# Side-chain swaps in a minibinder against a secreted protein

The starting design was a 69-residue minibinder that lay with its second and third helices against a secreted protein. All structures here were computed, and every effect on binding is a prediction drawn from them, not a measurement.

Target sequence: MRMRRSLAAGLGAVTLLLALPASPASAADGEFRYRYVGTGGINLNGRLTDPESGVCIDIPETEGNNFPALAPQNLTDSAATVFLEAHCDGDVFFVMPPGRRLGDRLRFRSVVFS

Starting binder: SDDLFKAFFAALRAGDFRKAFAIFLKMIEAFAKRANDDDDDDDDDDEQKLLKKLFKEFKRMYKKHRKSS

Co-folded model of the target and the binder:
């Protein structure tokens, strides 16, 4: 079977950190808010509600496009670690304690909650 | 502190990457609690560098394990 067709699928590599399934027994309580750049350069609001802890979450509005999200606000009860790269890859990340808000200087494509 | 550090590397040596990652996230949470109590950038900067090195080592060993298995 030819797998080269699925540039958008990312099936083989999508789960490097997802190959480490934690028990999904817990979730951060609250919201993680962020802004993202939509078509035409318009800033829009995004959010994750009660996100699962222990697993990497790719910011959905940053997939397939070049622009990372910005202005994250961790309004959950858990630490959030934001990564510049998708799939919580690379070594460019920032730890956001509960309640931490950051401005436009921080750019990210994925997040994991403790 | 030192207990989490020891447990992290013990899990890595055992090849238990799920446990190692869970311990890493506990280190993150402990760091976040100290950052809330303290605004000293020097201490936070050193500890964040350590966290980045630990995560880099985790990923290196995980990739090596995948290729070996």
């Amino acid at each position: 079977m030819r797998m080269r067709r699925s540039l958008a699928a990312g099936l083989g590599a999508v789960t490097l950190l997802l190959a480490l399934p934690a028990s999904p027994a817990s979730a951060a309580d609250g919201e993680f808010r962020y802004r993202y750049v939509g078509t035409g350069g318009i800033n829009l609001n995004g959010r994750l509600t009660d996100p699962e802890s222990g697993v990497c979450i790719d910011i959905p509005e940053t997939e397939g496009n070049n622009f990372p999200a910005l202005a994250p606000q961790n309004l959950t009860d858990s630490a959030a670690t934001v990564f510049l790269e998708a799939h919580c890859d690379g070594d460019v990340f920032f730890v956001m304690p509960p309640g931490r808000r950051l401005g436009d200087r921080l750019r990210f494509r994925s997040v994991v909650f403790s | 502190s030192d207990d989490l550090f020891k447990a992290f590397f013990a899990a890595l040596r055992a090849g238990d990457f799920r446990k190692a990652f869970a311990i890493f996230l506990k280190m993150i949470e402990a760091f976040a609690k100290r950052a809330n109590d303290d605004d000293d950038d020097d201490d936070d900067d050193d500890e964040q560098k350590l966290l980045k090195k630990l995560f880099k080592e985790f990923k290196r060993m995980y990739k090596k394990h995948r290729k070996s298995s």

On helix 2, R18 met target P21, L25 lay against G54 and V112, I28 and F31 covered V95, and A32 and N36 rested on P97. On helix 3, K52 touched target F93, F55 sat against F83 and F93, and K56 and K59 formed salt bridges with the loop residues D91 and D89. Each variant was compared with the template, meaning the best design up to that point.

## A32M/K63M

With A32M/K63M, the modelled interaction got weaker. Binder A32 had rested on target P97, while K63 had no consistent partner, and the variant could not be placed reliably. Methionine may have crowded the proline, but the effects of the swaps could not be separated.

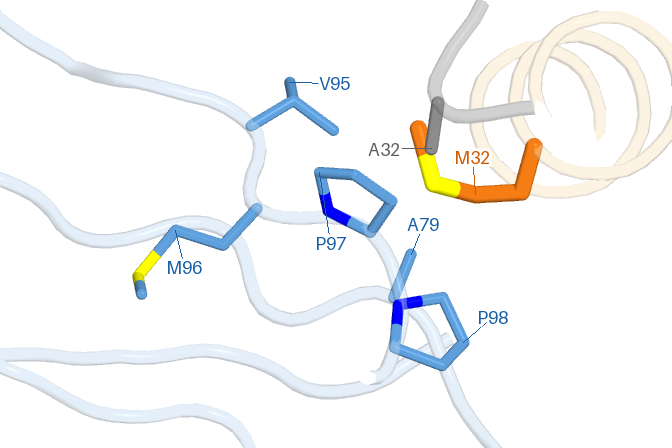
A32M near target V95 and P97, with the old side chain in gray, the new one in orange and target residues in blue. The close-ups each come from a single predicted structure, whose polar contacts are dashed; the text goes by what most predictions agree on, which may be fewer bonds.

## K56R

K56R was predicted to be neutral. Arginine kept the salt bridge to target D91 but lost lysine's close packing against it. Preserving the charge was apparently enough to break even, and the starting design remained the template.

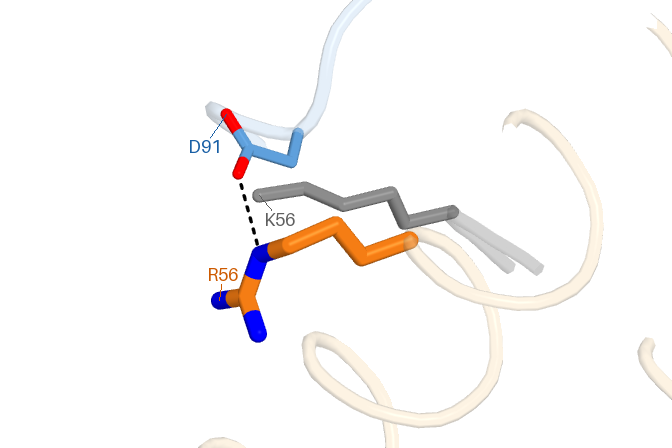
K56R beside target D91.

## N36A/K59L

The N36A/K59L pair made the modelled interaction much stronger. A36 gave up asparagine's steady contact with target P97. L59 traded a salt bridge to D89 and a hydrogen bond to the G90 backbone for nonpolar contact with G90.

The binder also shifted: F24 reached target F93, K52 hydrogen-bonded to the F93 backbone, and F55 met G90. Glycine leaves room for a hydrophobic side chain to approach closely, which may have favored this seating, though neither swap was tested alone. Both entered the template.

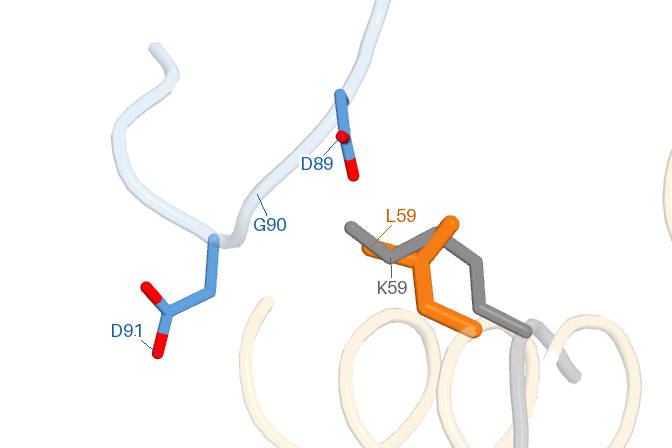
K59L beside target D89, G90 and D91.

## A32L

A32L was predicted to be highly deleterious. Alanine had fitted against target P97, whereas leucine left the binder without a dependable placement. The helix probably ran too close to the proline to admit a branched side chain, so A32 stayed.

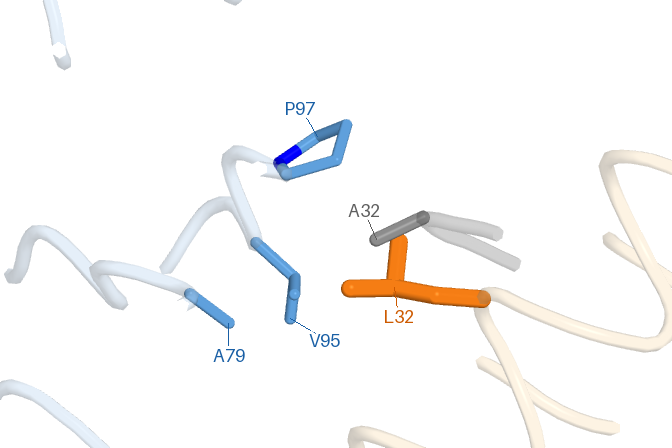
A32L near target A79, V95 and P97.

## A32H

The modelled interaction became far weaker with A32H. The binder's position, including its contact with target P97, again became uncertain. Since both a greasy chain and a polar ring fared badly here, size was the likelier problem than polarity.

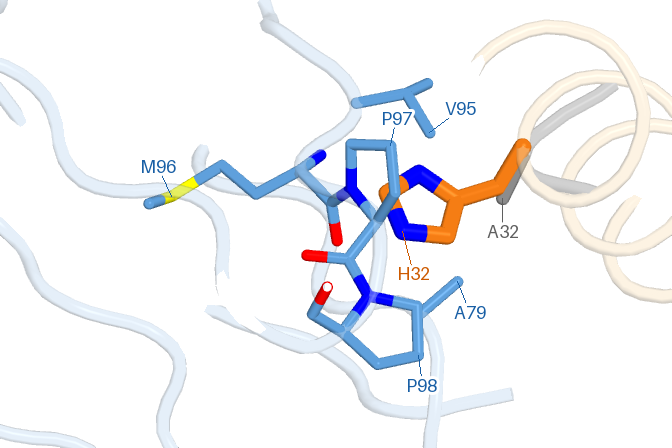
A32H near target V95 and P97, with the variant overlaid on the earlier design's pose.

## F31W

F31W was predicted to be harmful. Tryptophan lay against target V95 as phenylalanine had, and binder I28 gained contact with T81. These contacts did not account for the decline, and the template kept F31.

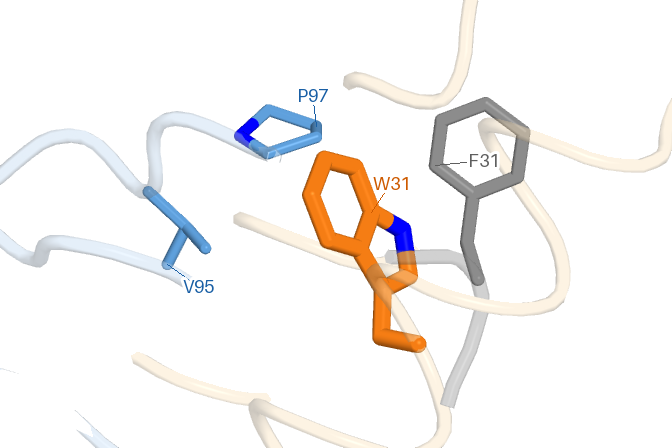
F31W beside target V95 and P97.

## F55L

Swapping in F55L greatly weakened the modelled interaction. The phenyl ring had spanned target F83, G90 and F93, and no convincing complex emerged with leucine. Although still hydrophobic, leucine probably lacked the broad, flat face needed to cover this aromatic patch.

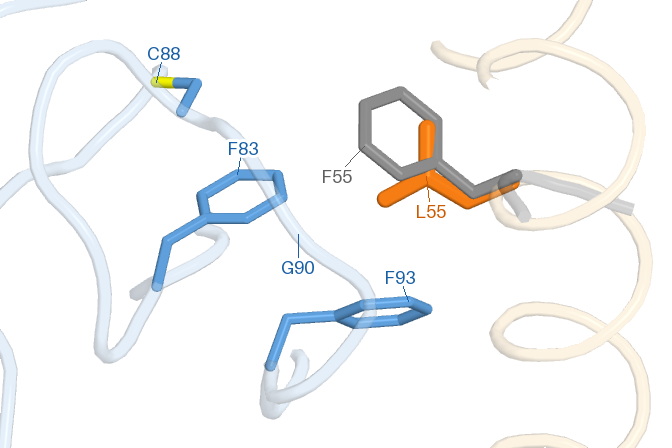
F55L among target F83, C88, G90 and F93.

## K56R on the N36A/K59L template

Here K56R was predicted to be beneficial. In the shifted pose, lysine had touched target D91 without a salt bridge, and arginine made both contacts. Binder K52 also hydrogen-bonded to the D91 backbone, and R18 reached target L17.

Arginine's longer reach may have restored a charge pairing that lysine still made in the starting pose, which would explain why the same swap fared differently. R56 was carried forward.

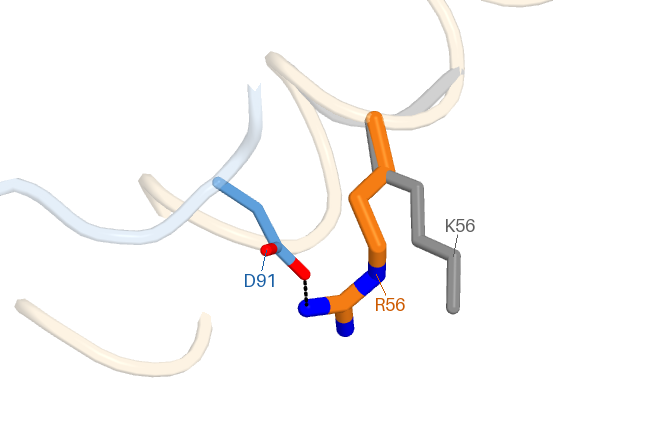
K56R beside target D91, with the old binder overlaid on the new pose.

## E29N

E29N strengthened the modelled interaction. Glutamate had only grazed target A79 and S114, while asparagine settled against S114 and hydrogen-bonded to it, including to its backbone. Binder L25 exchanged its own backbone hydrogen bond to S114 for side-chain contact, and R18 left target L17.

An amide can donate as well as accept hydrogen bonds, which probably suited this site better than a carboxylate. N29 joined the template.

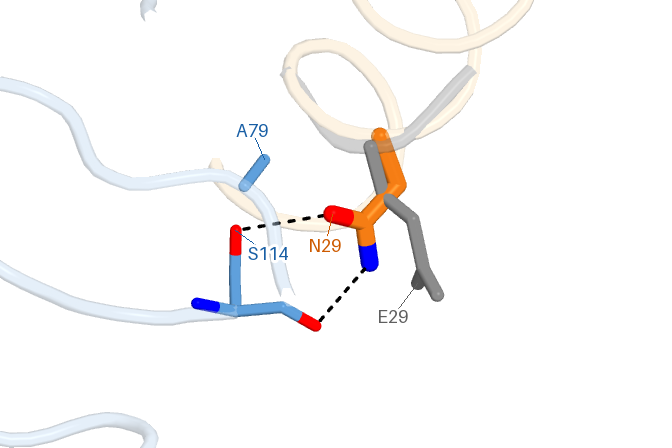
E29N near target A79 and S114.

## L25F

L25F was predicted to be very harmful. Leucine had nestled against target G54, V112 and S114; phenylalanine left G54 and reached L20 instead. Binder F21 also met L20, and Q48 gained contacts with target F94 and V95, but the hydrogen bonds from N29 to the S114 backbone and from K52 to the D91 backbone disappeared. The ring seemed to unsettle the wider fit, and L25 was retained.

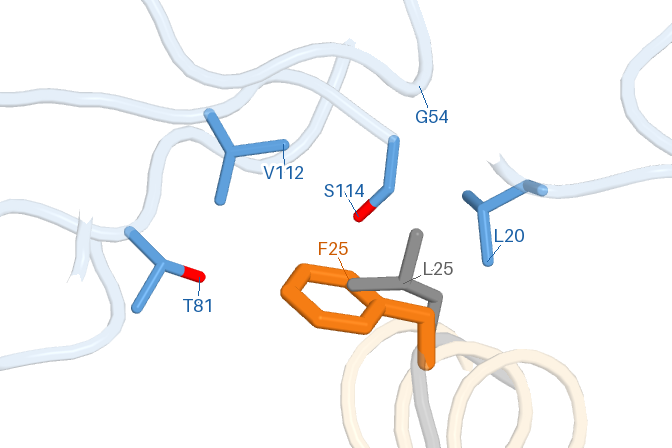
L25F among target L20, G54, V112 and S114.

## Y62K

Y62K left the modelled interaction about unchanged. Tyrosine had leaned on target L17 and L18, lysine found no lasting partner, and binder K63 lost its salt bridge to D89. Those contacts apparently contributed little in this template, which kept Y62.

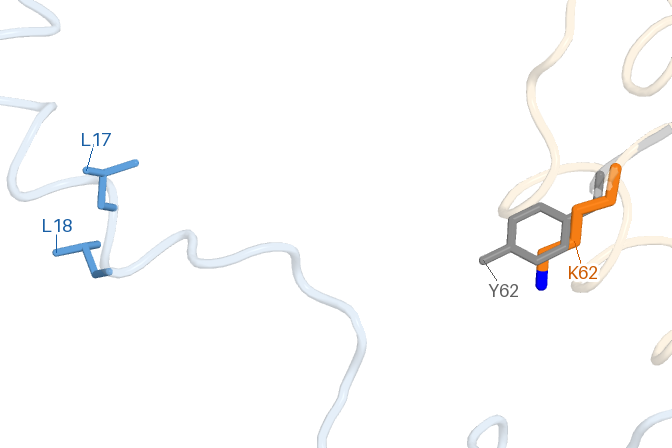
Y62K near target L17 and L18.

## L25M/R56K

Together, L25M/R56K made the modelled interaction much weaker. L25 had lain against target G54, V112 and S114, and R56 had paired with D91, but the variant had no trustworthy pose. Flexible methionine may have fitted less snugly, while lysine undid an earlier gain. Their shares of the loss were unknown, and neither was adopted.

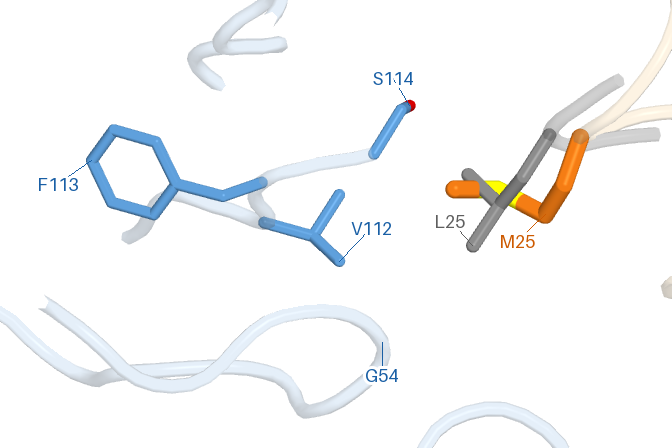
L25M beside target G54, V112 and S114.

## L25N

L25N was predicted to be strongly deleterious. With asparagine replacing the leucine against target G54, V112 and S114, the binder's placement became unreliable. The two side chains have similar shapes, so nonpolar character probably mattered here, while the phenylalanine result suggested that hydrophobicity alone was not enough.

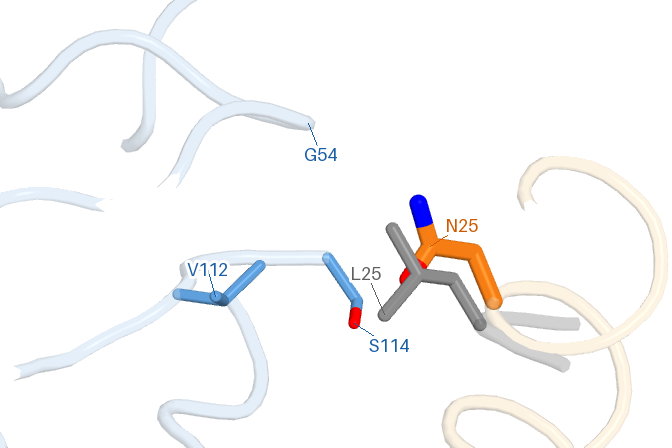
L25N beside target G54, V112 and S114.

## F55Y

With F55Y, the modelled interaction got stronger. Tyrosine preserved the ring's contacts with target F83, G90 and F93 and added a hydrogen bond to the C88 backbone, presumably through its hydroxyl. Elsewhere, binder R18 met target P21 and Y62 hydrogen-bonded to the A19 backbone.

The swap appeared to add a polar anchor without giving up the aromatic surface that leucine had lacked. Y55 went into the template.

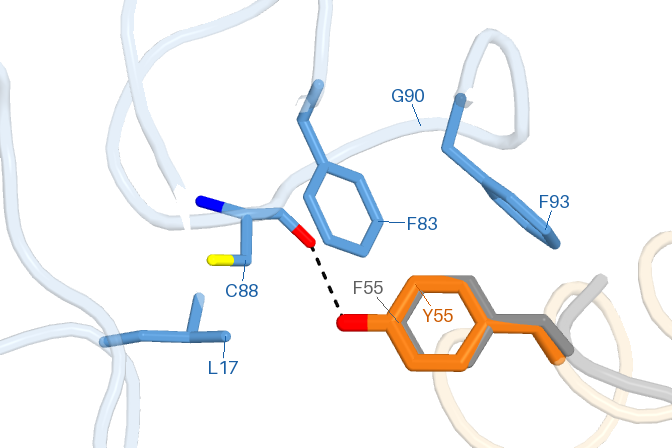
F55Y among target F83, C88, G90 and F93.

## F21L

F21L was predicted to be deleterious. Phenylalanine had bridged target L18 and V112, but leucine merely brushed G54. Binder N29 lost a hydrogen bond to S114 and Y62 lost its bond to A19, although L25 gained a backbone bond to S114 and L59 touched D89. Leucine was probably too short to fill the space, so F21 remained.

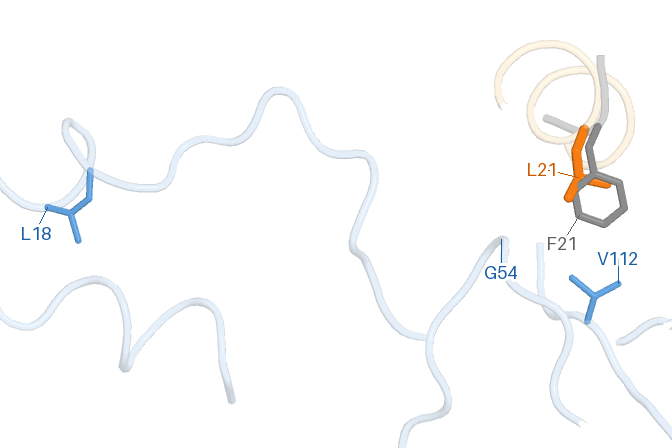
F21L near target L18, G54 and V112.

## L51Y

The modelled interaction weakened with L51Y. Both side chains only skimmed target F93, so the added ring gained no real contact. Binder L25 traded its packing against S114 for a backbone hydrogen bond, while N29 and Y62 lost hydrogen bonds to S114 and A19. The harm may have been indirect, and the swap was dropped.

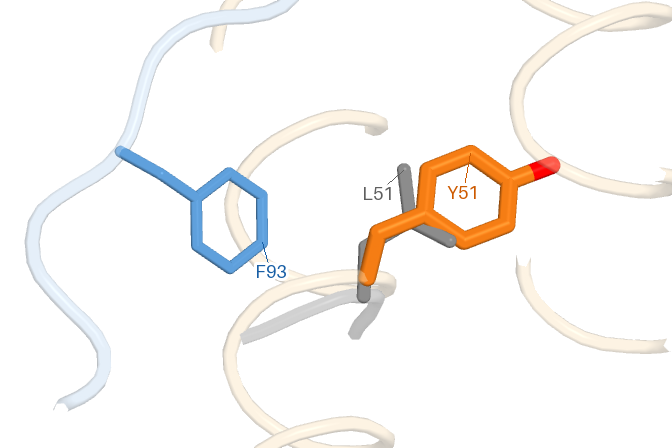
L51Y near target F93.

## The final design

The best design overall carried E29N/N36A/F55Y/K56R/K59L. Its modelled interaction was much stronger than the starting design's, and its interface was predicted with confidence.

Final binder: SDDLFKAFFAALRAGDFRKAFAIFLKMINAFAKRAADDDDDDDDDDEQKLLKKLYREFLRMYKKHRKSS

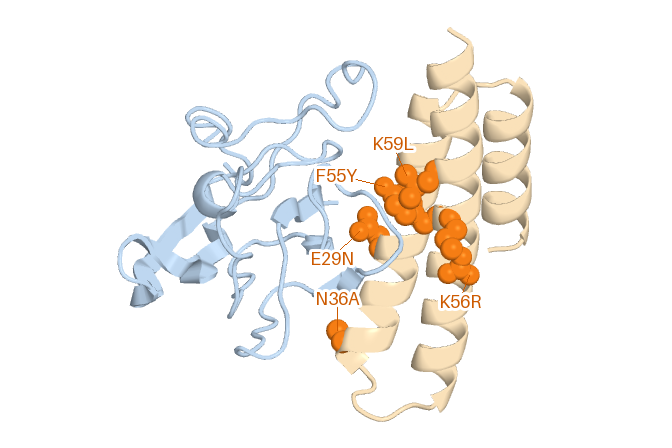
The whole final complex, with the target in pale blue, the binder in pale orange and side chains that differ from the start as orange spheres.

## What the predictions favored

On helix 3, the predictions favored an aromatic ring at binder position 55 over target F83 and F93, preferably tyrosine, which also bonded to the C88 backbone. Leucine at 59 against target G90 was favored jointly with alanine at 36 on helix 2. In the resulting pose, arginine at 56 suited target D91 better than lysine.

On helix 2, they favored closely sized nonpolar side chains: phenylalanine at 21 against target L18 and V112, leucine at 25 against G54 and V112, phenylalanine at 31 on V95, and a small alanine at 32 against P97. Asparagine at 29 supplied hydrogen bonds to target S114.

The changes to avoid were bulk at binder position 32, larger rings at 31 or 51, leucine in place of the rings at 21 or 55, and an aromatic or polar replacement at 25. Position 62 tolerated lysine in the template where it was tried. Extra contacts alone did not ensure a stronger predicted interaction, and the value of a swap could depend on how the rest of the binder sat.